# Substitutions in a nanobody against a protein tyrosine phosphatase

A tryptophan on one helix of the target, a protein tyrosine phosphatase, sits at the heart of the site this nanobody is modelled to cover. Every structure and every effect on binding described here comes from computational prediction, not from measurement.

Target sequence: MMTKVLFVCMGNICRSPSAEGVFRHLVNDAGLGDVVRIDSAGTHAYHIGEAPDARALAAARKRGYDITHCEARQVTAEDFRDFDLILAMDWDNLSAMQQQCPKAYQHKLMLLMRFANEFEEATVPDPYYGGPEGFGKVLDYIEDACQGVLELVRKRATQYQAA

Starting nanobody: EVQLVESGGGLVQPGGSLTLSCAASGSTSNILVMAWYRQAPGKKRELVAGILPNGFAIYMDSVKGRFTISRDNAKNSVYLQMNSLRAEDTAVYYCAAYERPPSLRSRGREYWGQGTLVTVSS

Structure prediction before any mutation:
């Protein structure tokens, strides 16, 4: 049984592709690559077709994460049906998704930072207009939360292995 | 700019109920989310429940089915109805509010109340 995880921010060039890259690394390192599907998307169309922001690419590369294959896209109606867990970076992302998400699928919508263990913040800040240290901080938050998401998908994988 | 005042905390027996209230005052027109957090001794602060203006709510797993968040937009108030209380629910409960950002790429402001203590003890 495959678990499908979608990371969502506003433009899909900074926070959500970084989360995709971090989580893919964790999933692969845990040997779960065959049972977890990972993607990212944006709530807005500003950057459709673009690669991740060069600053996000550089920060991810420094930590050994590869996000070079990511291409910005907007969340679709099919995403709400097809993904099992849809993780917003902030409250604005969550609100935007909730407005277009069918009622039957709204239980899939969550804040990424809900899964954080070290950081108390409910949201991952948007680094787009900030200084360069903002991208490192974004990765700190994302790494923390993605460990918690990994534990959730690991539990699901164990349950299915017993069948 | 926004001030949050919690009330309703106190001592309650296991299995009991308690209602927390939080009123927002000041420049409240841009508040998007109202939420309850809690912090038990030695633990990090954690989101208990959050609610959008249209009533869409999210809950932490351990309180689902026992706690209900509700919101009165006209009074700029949020409530947490806590039923079937357990010792593990003992914590300081904080009201929080998040403003919609003034522009698409800016950060919304976050506001916090002073906290109200809930103790669940037999």

Residues are numbered sequentially along each chain, without an antibody numbering scheme. The tryptophan is target W91, and binder residues L32, V33, L47, I58 and Y98 surround it. Each design is compared with the reference, the best design so far, which at first is the starting nanobody.

## Y98M

Q: What happens when methionine replaces Y98 in the binder's CDR3?

A: Predicted binding is weaker. Y98 rests against target W91, whereas the methionine design cannot be placed reliably on the target. A flexible chain may be a poor substitute for an aromatic ring beside the tryptophan.

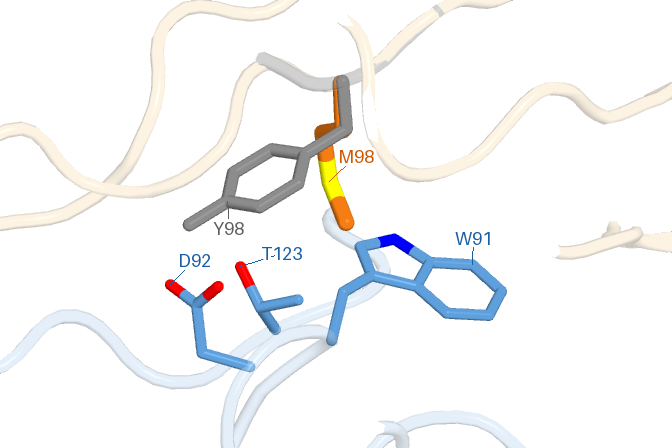
Y98M laid onto the reference pose, with the old side chain gray, the new one orange, and target W91, D92 and T123 blue. Only one of the repeated predictions is pictured each time, with dashes for its possible hydrogen bonds; the text follows the consensus of the predictions, so the two can differ.

## Y98D

Q: How does aspartate fare at the same position?

A: It is expected to reduce affinity, so Y98 stays. Again the design has no dependable pose. Aspartate and methionine differ greatly, which suggests that their shared problem is losing the ring against target W91.

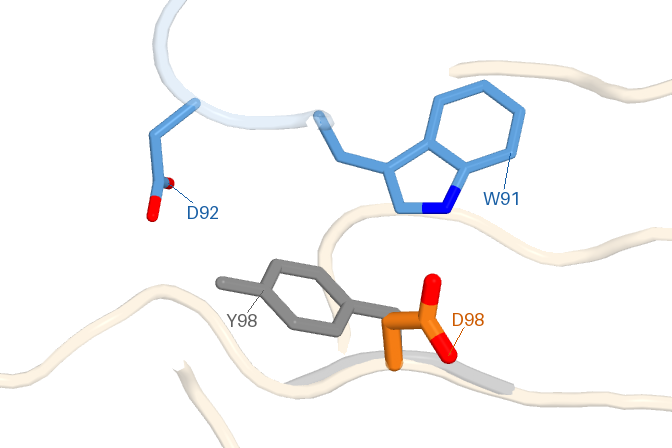
Y98D overlaid on the reference pose, beside target W91 and D92.

## L32V

Q: What does shortening L32 in CDR1 to valine do?

A: The design is predicted to bind more weakly. L32 touches target W91, D92 and S95. Valine may not reach far enough along this helix, although its placement is too uncertain to tell.

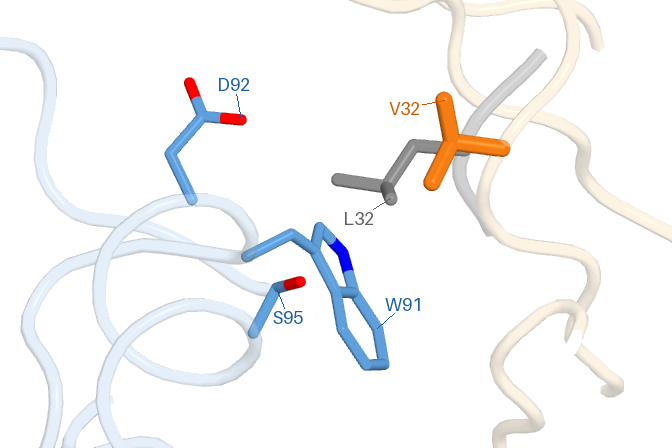
L32V with target W91, D92 and S95.

## R105Y

Q: What follows from exchanging R105 in CDR3 for tyrosine?

A: Predicted binding is much stronger, and this design becomes the reference. Like arginine, tyrosine lies against target M10, Y128 and Y129 and hydrogen bonds to H47. Elsewhere, binder F56 gains contact with target L94 and binder L104 with target M10, while binder L32 leaves target S95. Since position 105 keeps its partners, a plausible explanation is that a rigid, neutral ring suits these largely aromatic neighbours better than a flexible cation.

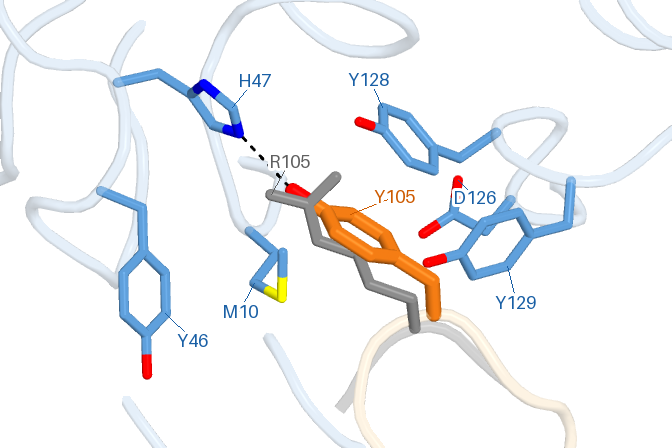
R105Y among target M10, Y46, H47, D126, Y128 and Y129.

## V33K

Q: With R105Y carried forward, what is the effect of lysine at CDR1 position 33?

A: It is predicted to be strongly deleterious. V33 contacts target W91, and the lysine design finds no convincing pose. A long, charged side chain probably cannot be accommodated so close to the tryptophan.

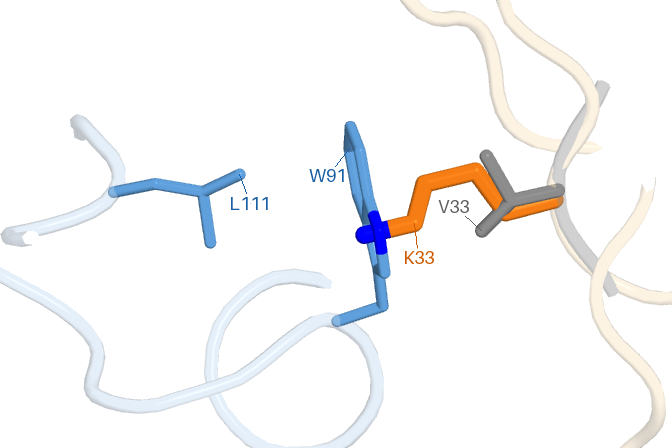
V33K superimposed on the reference pose, near target W91 and L111.

## L32R

Q: How does the binder respond to arginine at CDR1 position 32?

A: Predicted binding is far weaker. In the reference, L32 meets target W91 and D92, but the arginine design cannot be positioned with confidence. A nearby aspartate thus does not guarantee a useful salt bridge. Together with L32V, this suggests that both leucine's length and its nonpolar character matter.

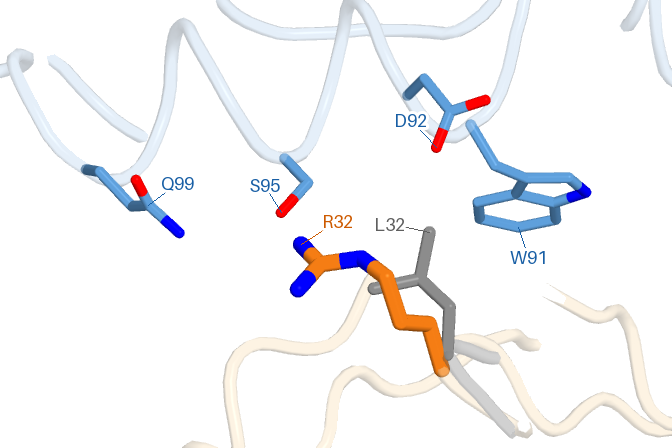
L32R laid onto the reference pose, with target W91, D92, S95 and Q99.

## L104E

Q: What comes of putting glutamate in place of L104 in CDR3?

A: The substitution is expected to reduce affinity. Glutamate retains leucine's contacts with target M10 and Y46 and adds a hydrogen bond to Y46. That bond may not repay the cost of partly removing a carboxylate from water.

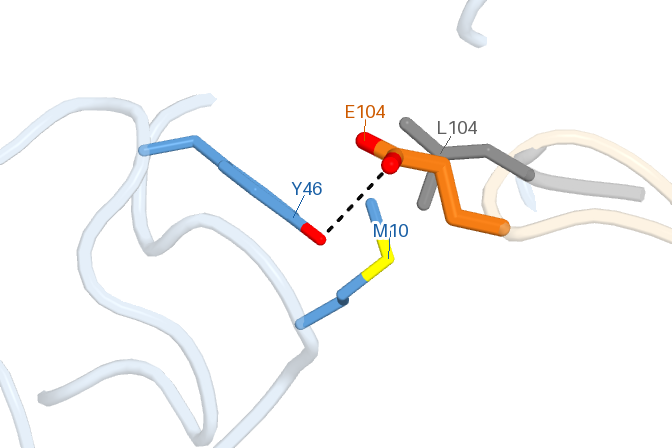
L104E next to target M10 and Y46.

## F56Y

Q: Does it matter if F56 in CDR2 gains a hydroxyl?

A: Yes, the design is predicted to bind more weakly. F56 nestles against target L94, Q98, Q106 and L109. Tyrosine keeps both glutamines and hydrogen bonds to the Q106 backbone, but loses both leucines, while binder L32 parts from target W91. Satisfying the hydroxyl seems to draw the ring away from its nonpolar partners.

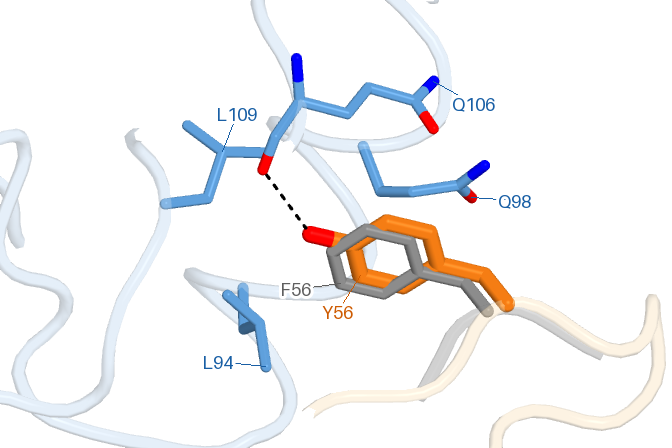
F56Y with target L94, Q98, Q106 and L109.

## I58L

Q: What happens when I58 in CDR2 becomes its isomer, leucine?

A: Predicted binding weakens. Isoleucine touches target W91, L94 and L111, whereas leucine reaches only W91 and L94. Binder L32 regains target S95, evidently without making up the difference. The position of the branch appears to matter on this hydrophobic patch, even at equal size.

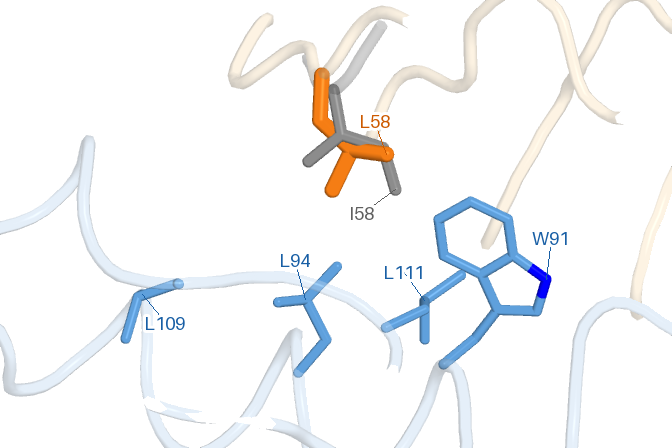
I58L beside target W91, L94, L109 and L111.

## N54W

Q: How does tryptophan perform in place of N54 in CDR2?

A: It is expected to reduce affinity sharply. The hydrogen bond to target Q98 survives, the ring adds contact with target Q99, and binder Y98 gains a hydrogen bond to target D92. These contacts do not explain the loss, a reminder that more of them need not mean a better design.

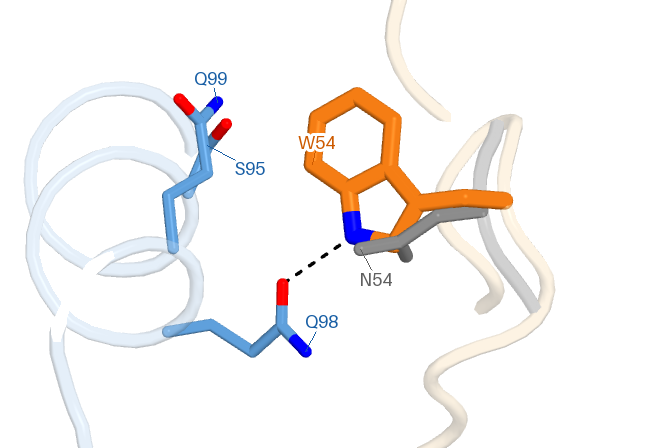
N54W near target S95, Q98 and Q99.

## V33A

Q: What is the result of trimming V33 in CDR1 to alanine?

A: The design is predicted to bind more tightly, making R105Y/V33A the reference. Alanine touches target W91 just as valine does, so the contacts alone offer no reason. Given the lysine result, one reading is that space is tight and a small side chain lets the tryptophan settle more comfortably.

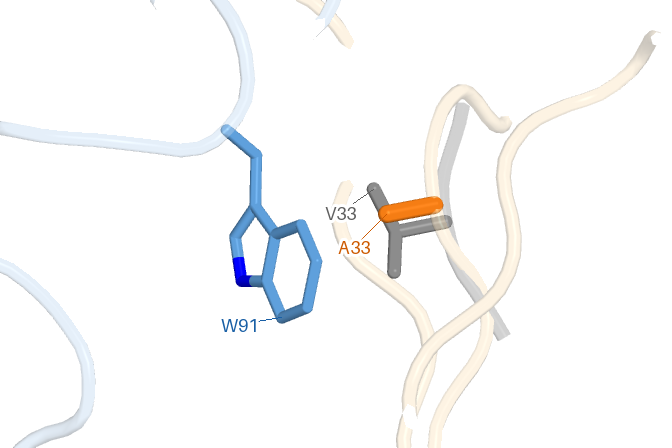
V33A alongside target W91.

## G50Y

Q: What happens when G50 in CDR2 acquires a tyrosine side chain?

A: Predicted binding is much weaker. Glycine only grazes target W91. Tyrosine reaches target W91, L94 and L111, but binder I58 loses its own hold on W91 and L111. The new ring apparently competes for a surface that is already well covered.

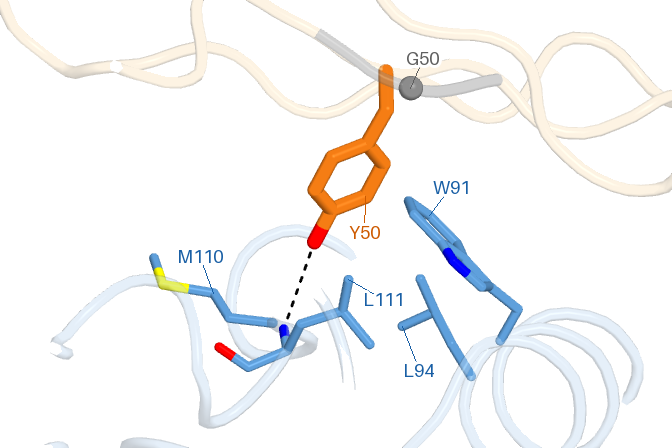
G50Y with target W91, L94, M110 and L111.

## R107Q

Q: How does glutamine compare with R107 in CDR3?

A: It is expected to enhance affinity, and R105Y/V33A/R107Q becomes the reference. Both residues lie against target P125, but glutamine also hydrogen bonds to the backbone of target D126. The shorter, neutral amide probably sits at a better distance from this loop's main chain.

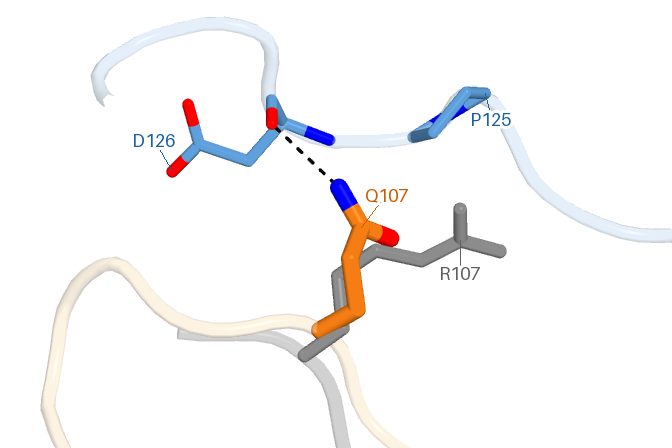
R107Q beside target P125 and D126.

## F56Y on R105Y/V33A/R107Q

Q: What does tyrosine at CDR2 position 56 do in this newer background?

A: It is again predicted to be deleterious. The ring once more trades target L94 and L109 for a hydrogen bond to the Q106 backbone. This time binder Y98 also loses its packing and hydrogen bond with target D92. The repeated trade supports the inference that the leucine contacts are worth more than the added bond.

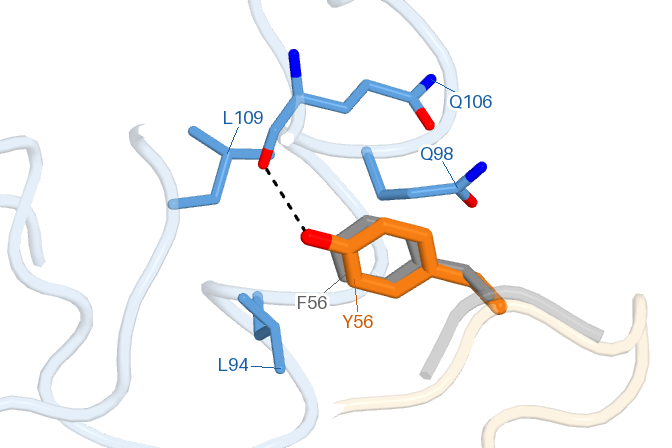
F56Y in the newer background, among target L94, Q98, Q106 and L109.

## L104P

Q: What is the effect of proline at CDR3 position 104?

A: It is predicted to be neutral, and the reference keeps leucine. Proline maintains contact with target M10 but gives up Y46. Glutamate keeps both and fares worse, so staying nonpolar here seems more important than reaching target Y46.

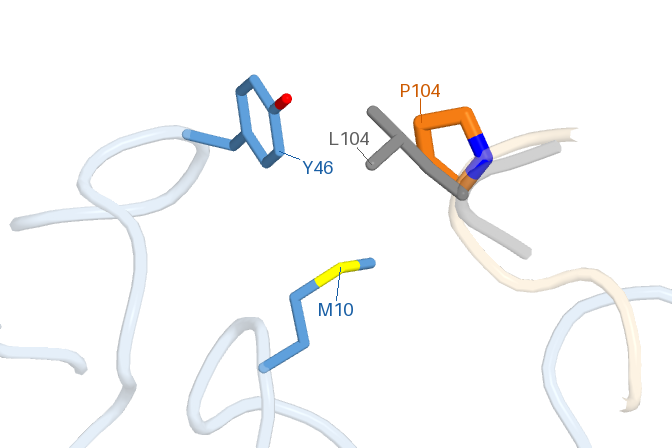
L104P near target M10 and Y46.

## I58F

Q: What follows from enlarging I58 in CDR2 to phenylalanine?

A: The design is predicted to bind far more weakly. The ring still meets target W91, L94 and L111, and binder A35 and Q107 pick up packing with target W91 and D126, respectively. However, binder F56 loses target L94 and L109, and binder Y37 loses target A122. The extra bulk likely unsettles other parts of the interface.

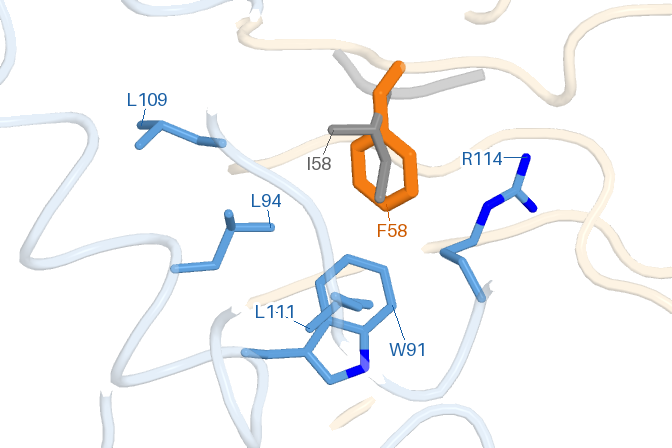
I58F with target W91, L94, L109, L111 and R114.

## Y105F

Q: What happens when Y105 in CDR3 loses its hydroxyl?

A: Predicted binding is about the same, and tyrosine stays. Phenylalanine retains target Y129 but loses M10, Y128 and the hydrogen bond to H47, while binder Q107 slips off target P125. The contacts do not explain why this costs so little. Still, the result suggests that tyrosine's advantage over arginine comes from the uncharged ring rather than the hydroxyl.

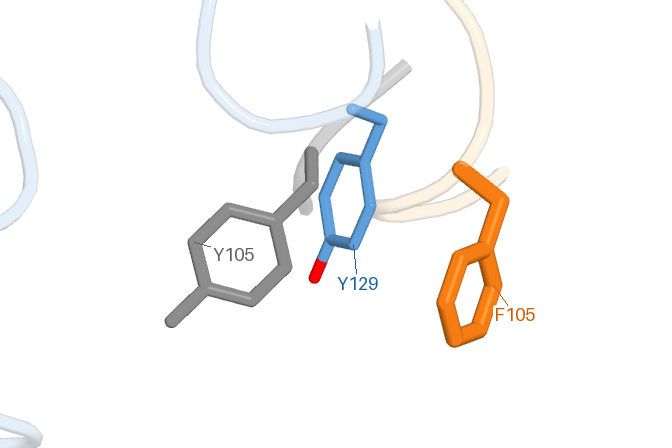
Y105F beside target Y129, with the earlier binder laid onto the new pose.

## F56S

Q: How does serine fare at CDR2 position 56?

A: It is expected to reduce affinity greatly. Serine scarcely reaches target Q98 and Q106 and no longer contacts L94 or L109. Binder N54 also loses its hydrogen bond to target Q98, and binder Y98 separates from target D92. The phenyl ring may therefore steady the interface beyond its own patch.

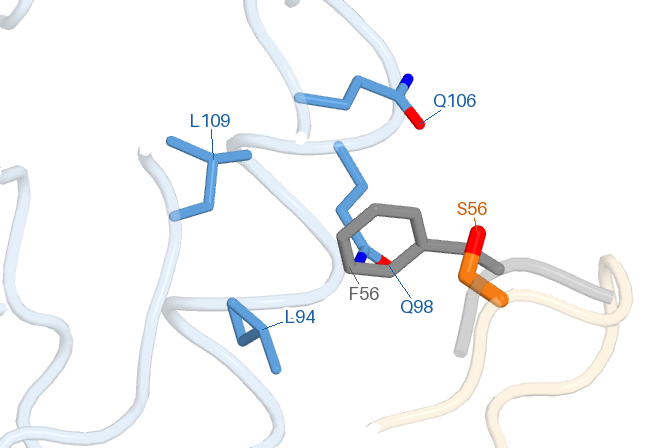
F56S with target L94, Q98, Q106 and L109.

## V33A/R105Y/R107Q

The best design overall carries V33A/R105Y/R107Q. It is predicted to bind much more tightly than the starting nanobody, and its interface is modelled with confidence.

Final sequence: EVQLVESGGGLVQPGGSLTLSCAASGSTSNILAMAWYRQAPGKKRELVAGILPNGFAIYMDSVKGRFTISRDNAKNSVYLQMNSLRAEDTAVYYCAAYERPPSLYSQGREYWGQGTLVTVSS

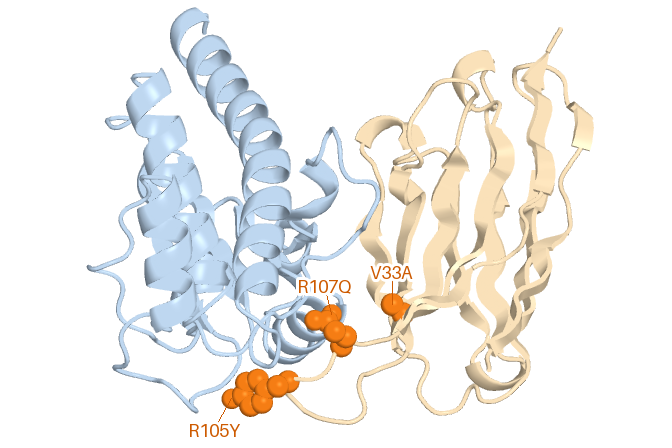
The whole final complex, with the target pale blue, the binder pale orange and the V33A/R105Y/R107Q side chains as orange spheres.

## What this target wants from a binder

The predictions favor a close, largely nonpolar fit around target W91. On the binder, that means leucine at 32, tyrosine at 98 and isoleucine at 58, with small residues at 33 and 50. Next to this core, binder position 56 does best with phenylalanine, which reaches target L94 and L109.

Along the target's loops, the predictions favor an uncharged aromatic ring at binder position 105, facing target Y129. They accept leucine or proline at binder 104 and prefer glutamine to arginine at binder 107, where it bonds to the backbone of target D126. Framework contacts, including the salt bridge from binder D61 to target R114, complete the modelled interface, although no substitution tests them.

The predictions disfavor added bulk at binder positions 33, 50, 54 and 58, the charged residues tried at 32, 33, 98 and 104, and hydroxyl-bearing replacements at 56. An extra contact or hydrogen bond is not enough to strengthen predicted binding, particularly when it displaces existing hydrophobic packing.